The target is the DNA sulfur modification protein DndE, from the Bacteroidota/Chlorobiota group.

Target sequence: MFNSVTTSEKSREIIVQLTNKLALGTENVIARIAFAYSLSKNEKLDLKSIADGKGKLYPAKVLFGDYQEIYLGMLCELYGIKLIDINLPKYVKLHIDHGLEIMAPYANNDGYDFLIRCIQEGLAEV

Starting nanobody, numbered sequentially like the target: QVKLEESGGGLVQAGRSLRLSCAASEHTVFSFLAGWFRQAPGKERESVAVIFFDAGFTSYADSVKGRFTISRDNAKKTLYLQMNSLKPEDTAVYYCAAARLGRSFRASWGQGTQVTVSS

Predicted complex (target, then binder):
């Protein structure tokens, strides 16, 4: 069962910047968006690529709120695994750290522009 | 298959209000991100409003801030755009789009609904 995740040191720096610039909510909301954005790329990440644990610890309830089953379900569908998989917490970390990294170039956008871009990326995938 | 259908458009005088609706075939469609877009004749399609359901975040293009409100019904099947204090510059075909969890961000267009604001 997933209980918590600790981001990388680099992710801790990125999330502060994104939180301030996007103004979409607190850091836990930005981390949640980063997780979803990473999963939207529909790409499996390699467990060997897992980054350091020198960032910030996020309990599952803080990270996903009332939507935990939906977010973890998306992850499990991507990897073909169950919620009890021993590697689930590592995949959560991988996708949060990856999501923050790919979001970092958009730190110059406000939240409106970023969210519109997410919708437009879906339209381009037609 | 998921379908989105816009409705509620029409001809109205400046200063009045309209409420647009976007009906979805499934309640899961309006669970992550959704937005309204518009296209005036001879112009590029532009974004109008966005809603991020998870955080309850809404935001708007500068041209409509304070006049337009995006929302969703309790059944999560209908997205709304309340348009108050309408101006002739708001004349356009209005489209809704949604990005869903569980697949790559995917949006679909209906045929749109025409809003015409006369002086």
């Amino acid at each position: 069962m997933f209980n918590s995740v600790t981001t990388s040191e680099k992710s801790r720096e990125i999330i502060v910047q994104l939180t301030n610039k996007l103004a979409l909510g607190t850091e836990n909301v930005i981390a949640r968006i980063a997780f979803a954005y990473s999963l939207s790329k529909n790409e499996k990440l390699d467990l060997k690529s897992i980054a350091d644990g020198k960032g910030k610890l996020y309990p599952a309830k803080v990270l996903f709120g009332d939507y935990q089953e939906i977010y973890l379900g998306m992850l499990c569908e991507l990897y073909g695994i169950k919620l009890i998989d021993i590697n689930l917490p590592k995949y959560v970390k991988l996708h949060i750290d990856h999501g923050l990294e790919i979001m970092a170039p958009y730190a110059n956008n406000d939240g409106y522009d970023f969210l519109i871009r997410c919708i437009q990326e879906g339209l381009a995938e037609v | 298959q998921v379908k989105l259908e816009e409705s509620g458009g029409g001809l109205v005088q400046a200063g009045r209000s309209l409420r647009l609706s976007c009906a979805a075939s499934e309640h899961t469609v309006f669970s992550f991100l959704a937005g309204w877009f518009r296209q005036a004749p001879g112009k590029e399609r532009e974004s109008v409003a966005v809603i991020f359901f998870d955080a309850g975040f809404t935001s708007y293009a500068d041209s409509v801030k304070g006049r337009f409100t995006i929302s969703r019904d309790n059944a999560k099947k209908t997205l709304y755009l309340q348009m108050n204090s309408l101006k002739p510059e708001d004349t356009a075909v209005y489209y809704c789009a949604a990005a869903r969890l569980g697949r790559s961000f995917r949006a679909s267009w209906g045929q749109g609904t025409q809003v015409t604001v006369s002086s």

Nothing here was measured in a lab: every structure and outcome is computed.

## Variant 1

What follows from changing the binder's aspartate 54 to threonine in CDR2? The mutation is computed to be strongly unfavorable. Threonine still touches the target's Tyr67 and hydrogen-bonds to Tyr71, but the salt bridge to target Arg32 gives way to a backbone hydrogen bond. Losing the negative charge is a likely cause.

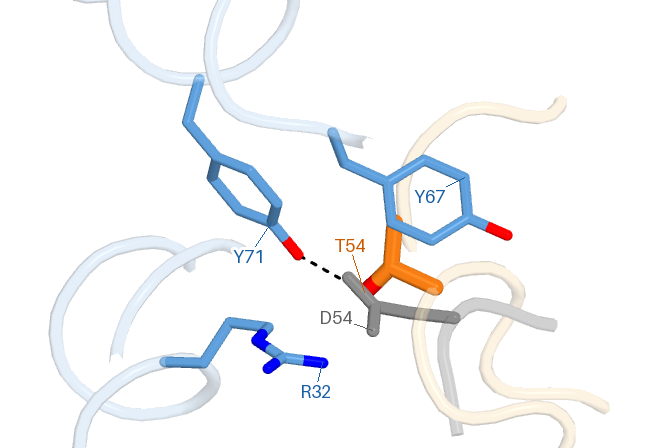
Aspartate 54 to threonine beside Arg32, Tyr67 and Tyr71, with the old side chain gray, the new one orange and target residues blue. These views use one predicted model apiece and draw its polar contacts as dashes; the text goes by what most predictions agree on, which may be fewer bonds.

## Variant 2

How does the binder fare with phenylalanine 52 to tryptophan in CDR2, plus alanine 97 to tryptophan and leucine 101 to tryptophan in CDR3? Together they are computed to be very unfavorable, and no reliable pose emerges. Phe52 had rested against the target's Val29 and Ile33, and Leu101 against Ile70 and Met74, while Ala97 grazed Ile119. Three large rings may overcrowd the interface.

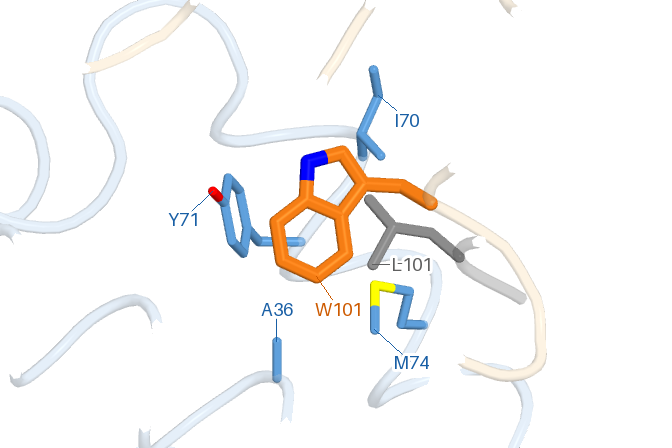
Leucine 101 to tryptophan, with target Ala36, Ile70, Tyr71 and Met74.

## Variant 3

What about phenylalanine 32 to proline in CDR1, aspartate 54 to glutamine, and phenylalanine 105 to asparagine in CDR3? This set is computed to be unfavorable. Position 32 trades the target's Ala36 for Tyr71, Gln54 lacks the salt bridge to target Arg32, and Asn105 gives up contact with target Ser40 and Cys118. Any of these could contribute.

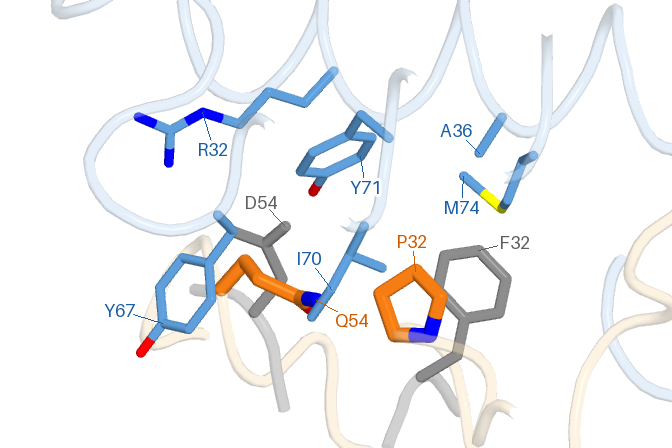
Aspartate 54 to glutamine and phenylalanine 32 to proline, with target Arg32, Ala36, Tyr67 and Tyr71.

## Variant 4

What comes of leucine 33 to methionine in CDR1, with aspartate 54 to leucine and phenylalanine 105 to isoleucine? The combination is computed to be highly unfavorable and cannot be placed with confidence. Leucine cannot pair with the target's Arg32 as aspartate did. The other mutations reshape side chains that met target Leu115, Ile119, Ser40 and Cys118, so the cause remains open.

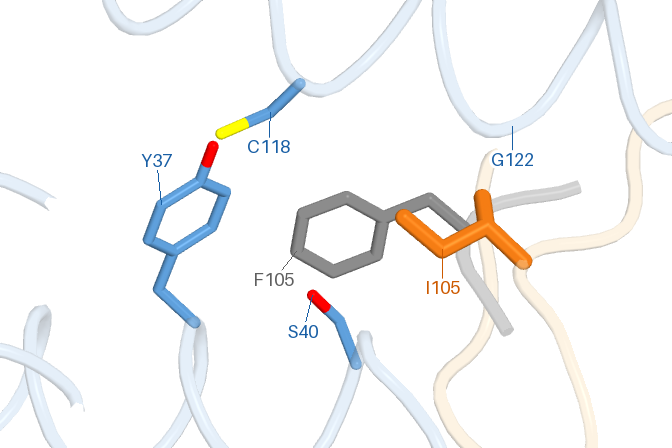
Phenylalanine 105 to isoleucine, with target Tyr37, Ser40, Cys118 and Gly122.

## Variant 5

What happens with phenylalanine 53 to tryptophan in CDR2 and arginine 100 to glycine in CDR3? The pair is computed to be favorable, and the variant becomes the current lead. Position 53 loses a faint contact with the target's Tyr67, and Gly100 just brushes target Ser40, where arginine had no lasting partner. Elsewhere, binder Phe32, Val50 and Phe52 gain contacts with target Tyr37, Ile119 and Arg32, respectively. The benefit may be indirect, through loops settling differently.

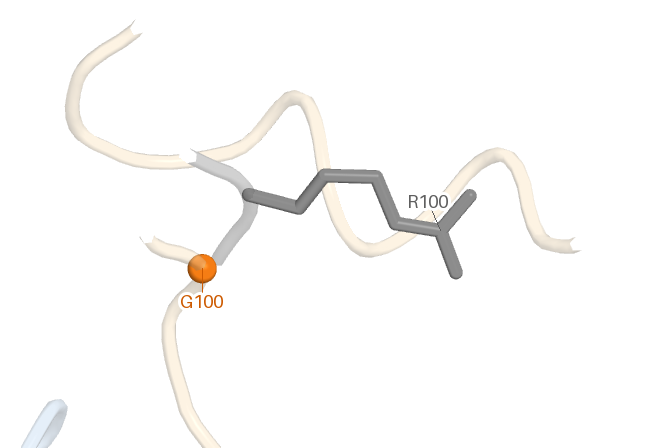
Arginine 100 to glycine, with no target residue close enough to draw.

## Variant 6

How do glycine 35 to tryptophan in CDR1 and aspartate 54 to phenylalanine affect the current lead? They are computed to be strongly unfavorable, leaving no dependable pose. Gly35 lay at the edge of the target's Ile119, where a ring may not fit. Asp54 shows no salt bridge in this lead, but phenylalanine cannot reproduce its side-chain hydrogen bonding to target Tyr71.

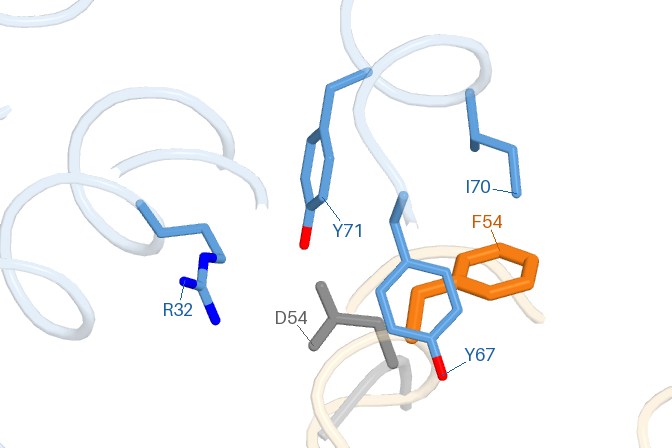
Aspartate 54 to phenylalanine, with target Arg32, Tyr67, Ile70 and Tyr71.

## Variant 7

What does phenylalanine 32 to tryptophan do? It is computed to be neutral, and the current lead stays. The larger ring keeps the target's Ala36 and Tyr37, loses Ser40, and reaches Ile33 and Cys118. This helical surface seems to accept either aromatic, without rewarding the extra size.

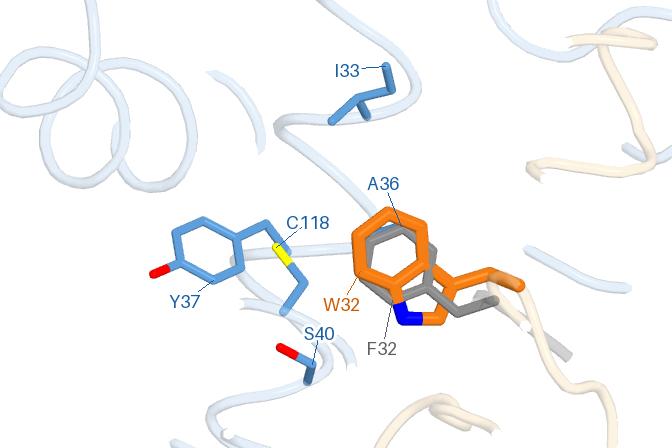
Phenylalanine 32 to tryptophan, with target Ile33, Ala36, Tyr37, Ser40 and Cys118.

## Variant 8

Consider leucine 33 to glycine, glycine 35 to glutamine, and serine 59 to aspartate in CDR2: what results? The trio is computed to be very unfavorable, with no trustworthy placement. Glycine removes the side chain that covered the target's Leu115, Cys118 and Ile119. The others put a polar group near target Ile119 and a charge by Tyr112, so each could disrupt this largely hydrophobic face.

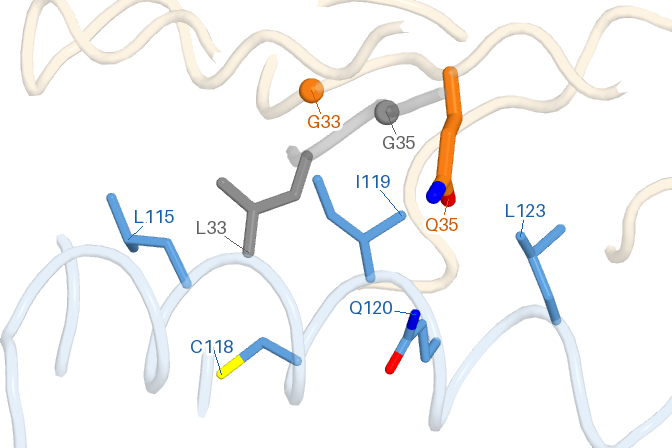
Leucine 33 to glycine and glycine 35 to glutamine, with target Leu115, Cys118, Ile119 and Leu123.

## Variant 9

What is the effect of phenylalanine 52 to histidine with leucine 101 to phenylalanine? It is computed to be unfavorable. The smaller, more polar His52 retains the target's Ile33 but loses Arg32, while Phe101 retains target Ala36 and Met74 but loses Tyr71. Either site may fit less closely.

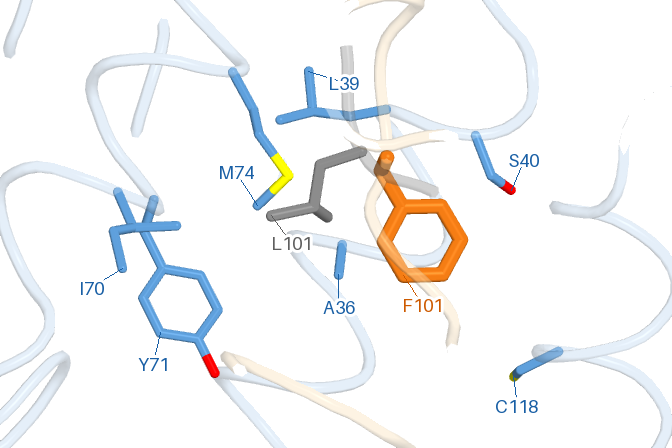
Leucine 101 to phenylalanine, with target Ala36, Ile70, Tyr71 and Met74.

## Variant 10

How does phenylalanine 57 to tyrosine in CDR2 compare? The mutation is computed to make little difference and is not kept. The ring still lies against the target's Leu24 and Leu115, and adds a hydrogen bond to the backbone of target Ala23. That bond may only repay the cost of taking the hydroxyl out of water.

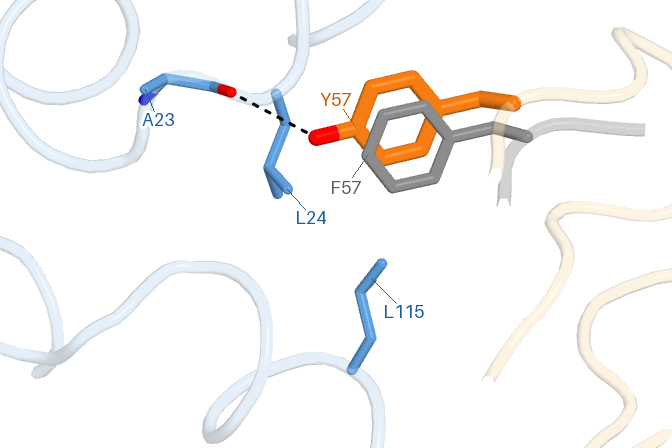
Phenylalanine 57 to tyrosine, with target Ala23, Leu24 and Leu115.

## Variant 11

What do leucine 101 to arginine and serine 104 to glycine do in CDR3? The outcome is computed to be highly unfavorable, and the binder's position becomes uncertain. Leu101 sat among the target's Ala36, Tyr71 and Met74, a plausibly poor home for a charge. Ser104 had no stable contact in the current lead, though glycine might loosen the loop.

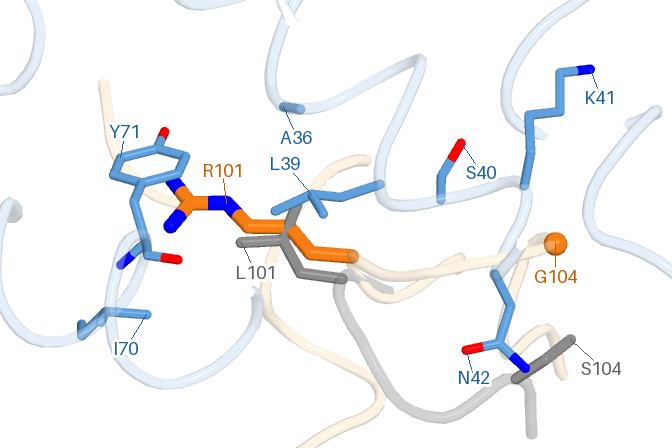
Leucine 101 to arginine and serine 104 to glycine, laid onto the earlier design's pose near target Ala36, Ser40, Asn42 and Tyr71.

## Variant 12

What about leucine 33 to proline? This mutation is computed to be unfavorable. Proline keeps the target's Leu115 and Ile119 but misses Cys118, and binder Val50 and Phe52 also lose contacts. Leucine's reach and shape probably suit this helix better.

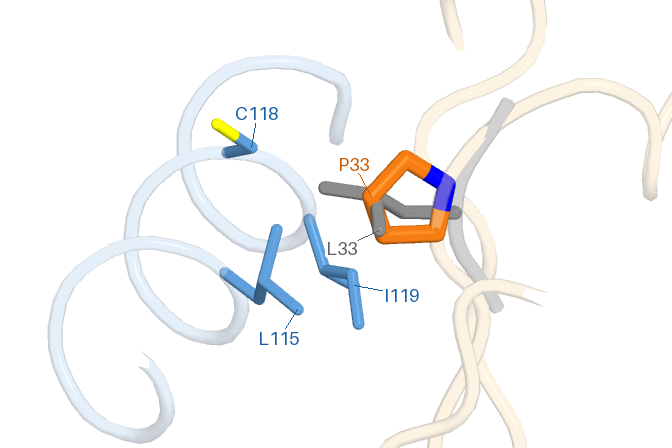
Leucine 33 to proline, with target Leu115, Cys118 and Ile119.

## Variant 13

How does alanine 97 to valine fare at the base of CDR3? It is computed to be unfavorable, although valine keeps the target's Leu123 and adds Ile119. The contacts do not explain this. Tight space is one possibility, consistent with the earlier variant carrying tryptophan here.

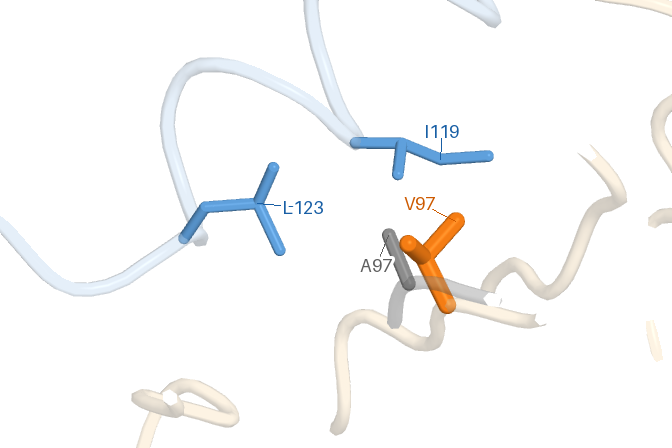
Alanine 97 to valine, with target Ile119 and Leu123.

## Variant 14

What follows from phenylalanine 57 to isoleucine? The change is computed to be favorable and is carried forward into the current lead. Contact shifts from the target's Leu24 and Leu115 to Val29, while binder Arg106 gains target Leu123. A compact, branched side chain may nest here better than either ring.

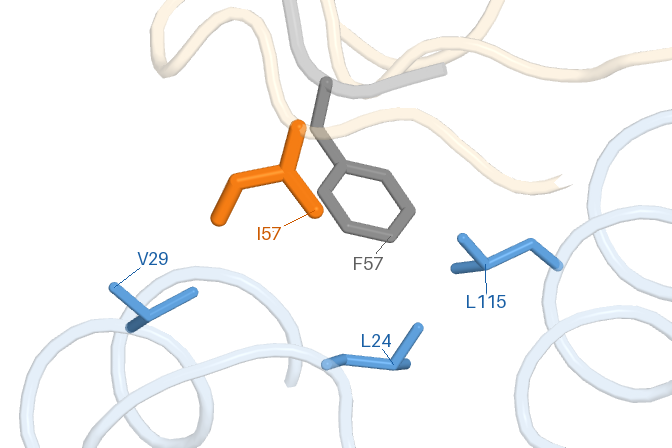
Phenylalanine 57 to isoleucine, with target Leu24, Val29 and Leu115.

## Variant 15

What comes of aspartate 54 to valine with alanine 98 to isoleucine in CDR3? The pair is computed to be unfavorable. Valine stays against the target's Tyr67 and Tyr71 but forfeits the Arg32 salt bridge, which is present again in the current lead. Ile98 loses alanine's glancing contact with target Ile119. The lost charge is a plausible cause, though not isolated here.

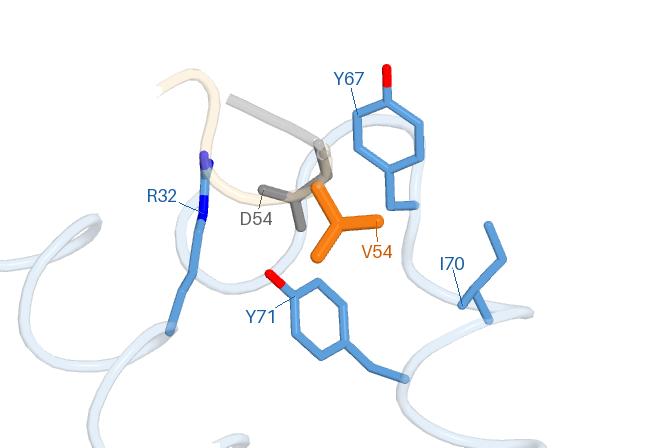
Aspartate 54 to valine, with target Arg32, Tyr67, Ile70 and Tyr71.

## Variant 16

What does arginine 103 to lysine do in CDR3? Its effect is computed to be negligible, so the current lead stands. Arginine skimmed the target's Asn42 and Met74, and lysine leans on Asn42. Exchanging one flexible, positive side chain for another apparently matters little here.

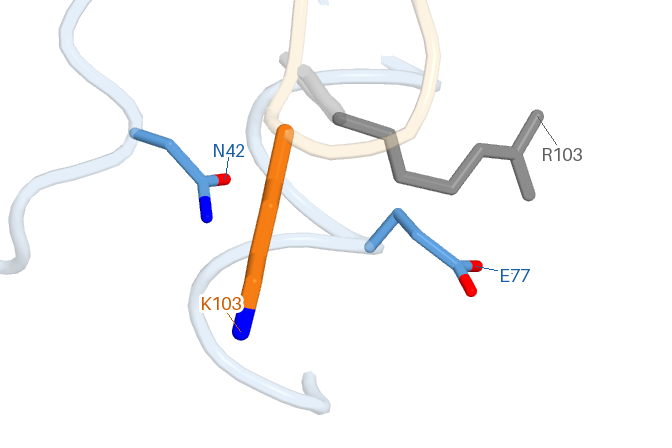
Arginine 103 to lysine, with target Asn42 and Glu77.

## Variant 17

What happens with serine 31 to isoleucine in CDR1, plus alanine 99 to lysine and arginine 103 to histidine in CDR3? This combination is computed to be favorable, and all three mutations are kept. Position 31 has no lasting contact before or after. Lys99 lies against the target's Cys118 and Ile119, which alanine only grazed, probably using its hydrocarbon stem. His103 hydrogen-bonds to target Asn42 and touches Glu77, while binder Phe30 gains target Ile70 and Met74. No single mutation can be credited.

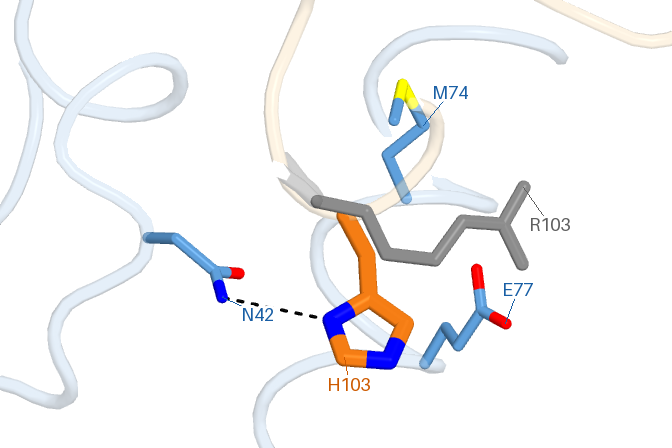
Arginine 103 to histidine, with target Asn42, Met74 and Glu77.

## What the predictions favor

The best design combines the mutations of variants 5, 14 and 17. It is computed to be far more favorable than the start, with a confidently modelled interface.

Its sequence: QVKLEESGGGLVQAGRSLRLSCAASEHTVFIFLAGWFRQAPGKERESVAVIFWDAGITSYADSVKGRFTISRDNAKKTLYLQMNSLKPEDTAVYYCAAKGLGHSFRASWGQGTQVTVSS

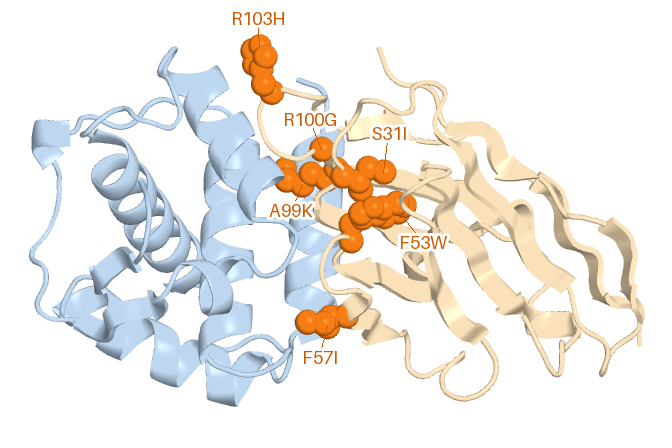
The final complex, with the target pale blue, the binder pale orange and side chains that differ from the start as orange spheres.

The predictions favor hydrophobic cover for the target's helix from Tyr112 to Leu123. Binder Leu33, Phe37, Val50, a small Ala97, Lys99 and Trp109 supply it, while framework Ser47 and Val48 hydrogen-bond to target Tyr112. Across the target's Val29 to Ser40, the favored binder residues are an aromatic at 32, phenylalanine at 52 and isoleucine at 57. Binder Leu101 and Phe30 cover the area around target Met74.

The key polar residue appears to be binder Asp54, beside target Arg32 and Tyr71: every variant replacing it is computed to be unfavorable. Binder His103 adds a hydrogen bond to target Asn42.

The predictions argue against removing that aspartate, shortening Leu33 or enlarging Ala97. On evidence from combined mutations only, they also discourage bulk at binder position 35 and a ring or charge at 101. Extra contacts alone do not ensure better predicted binding.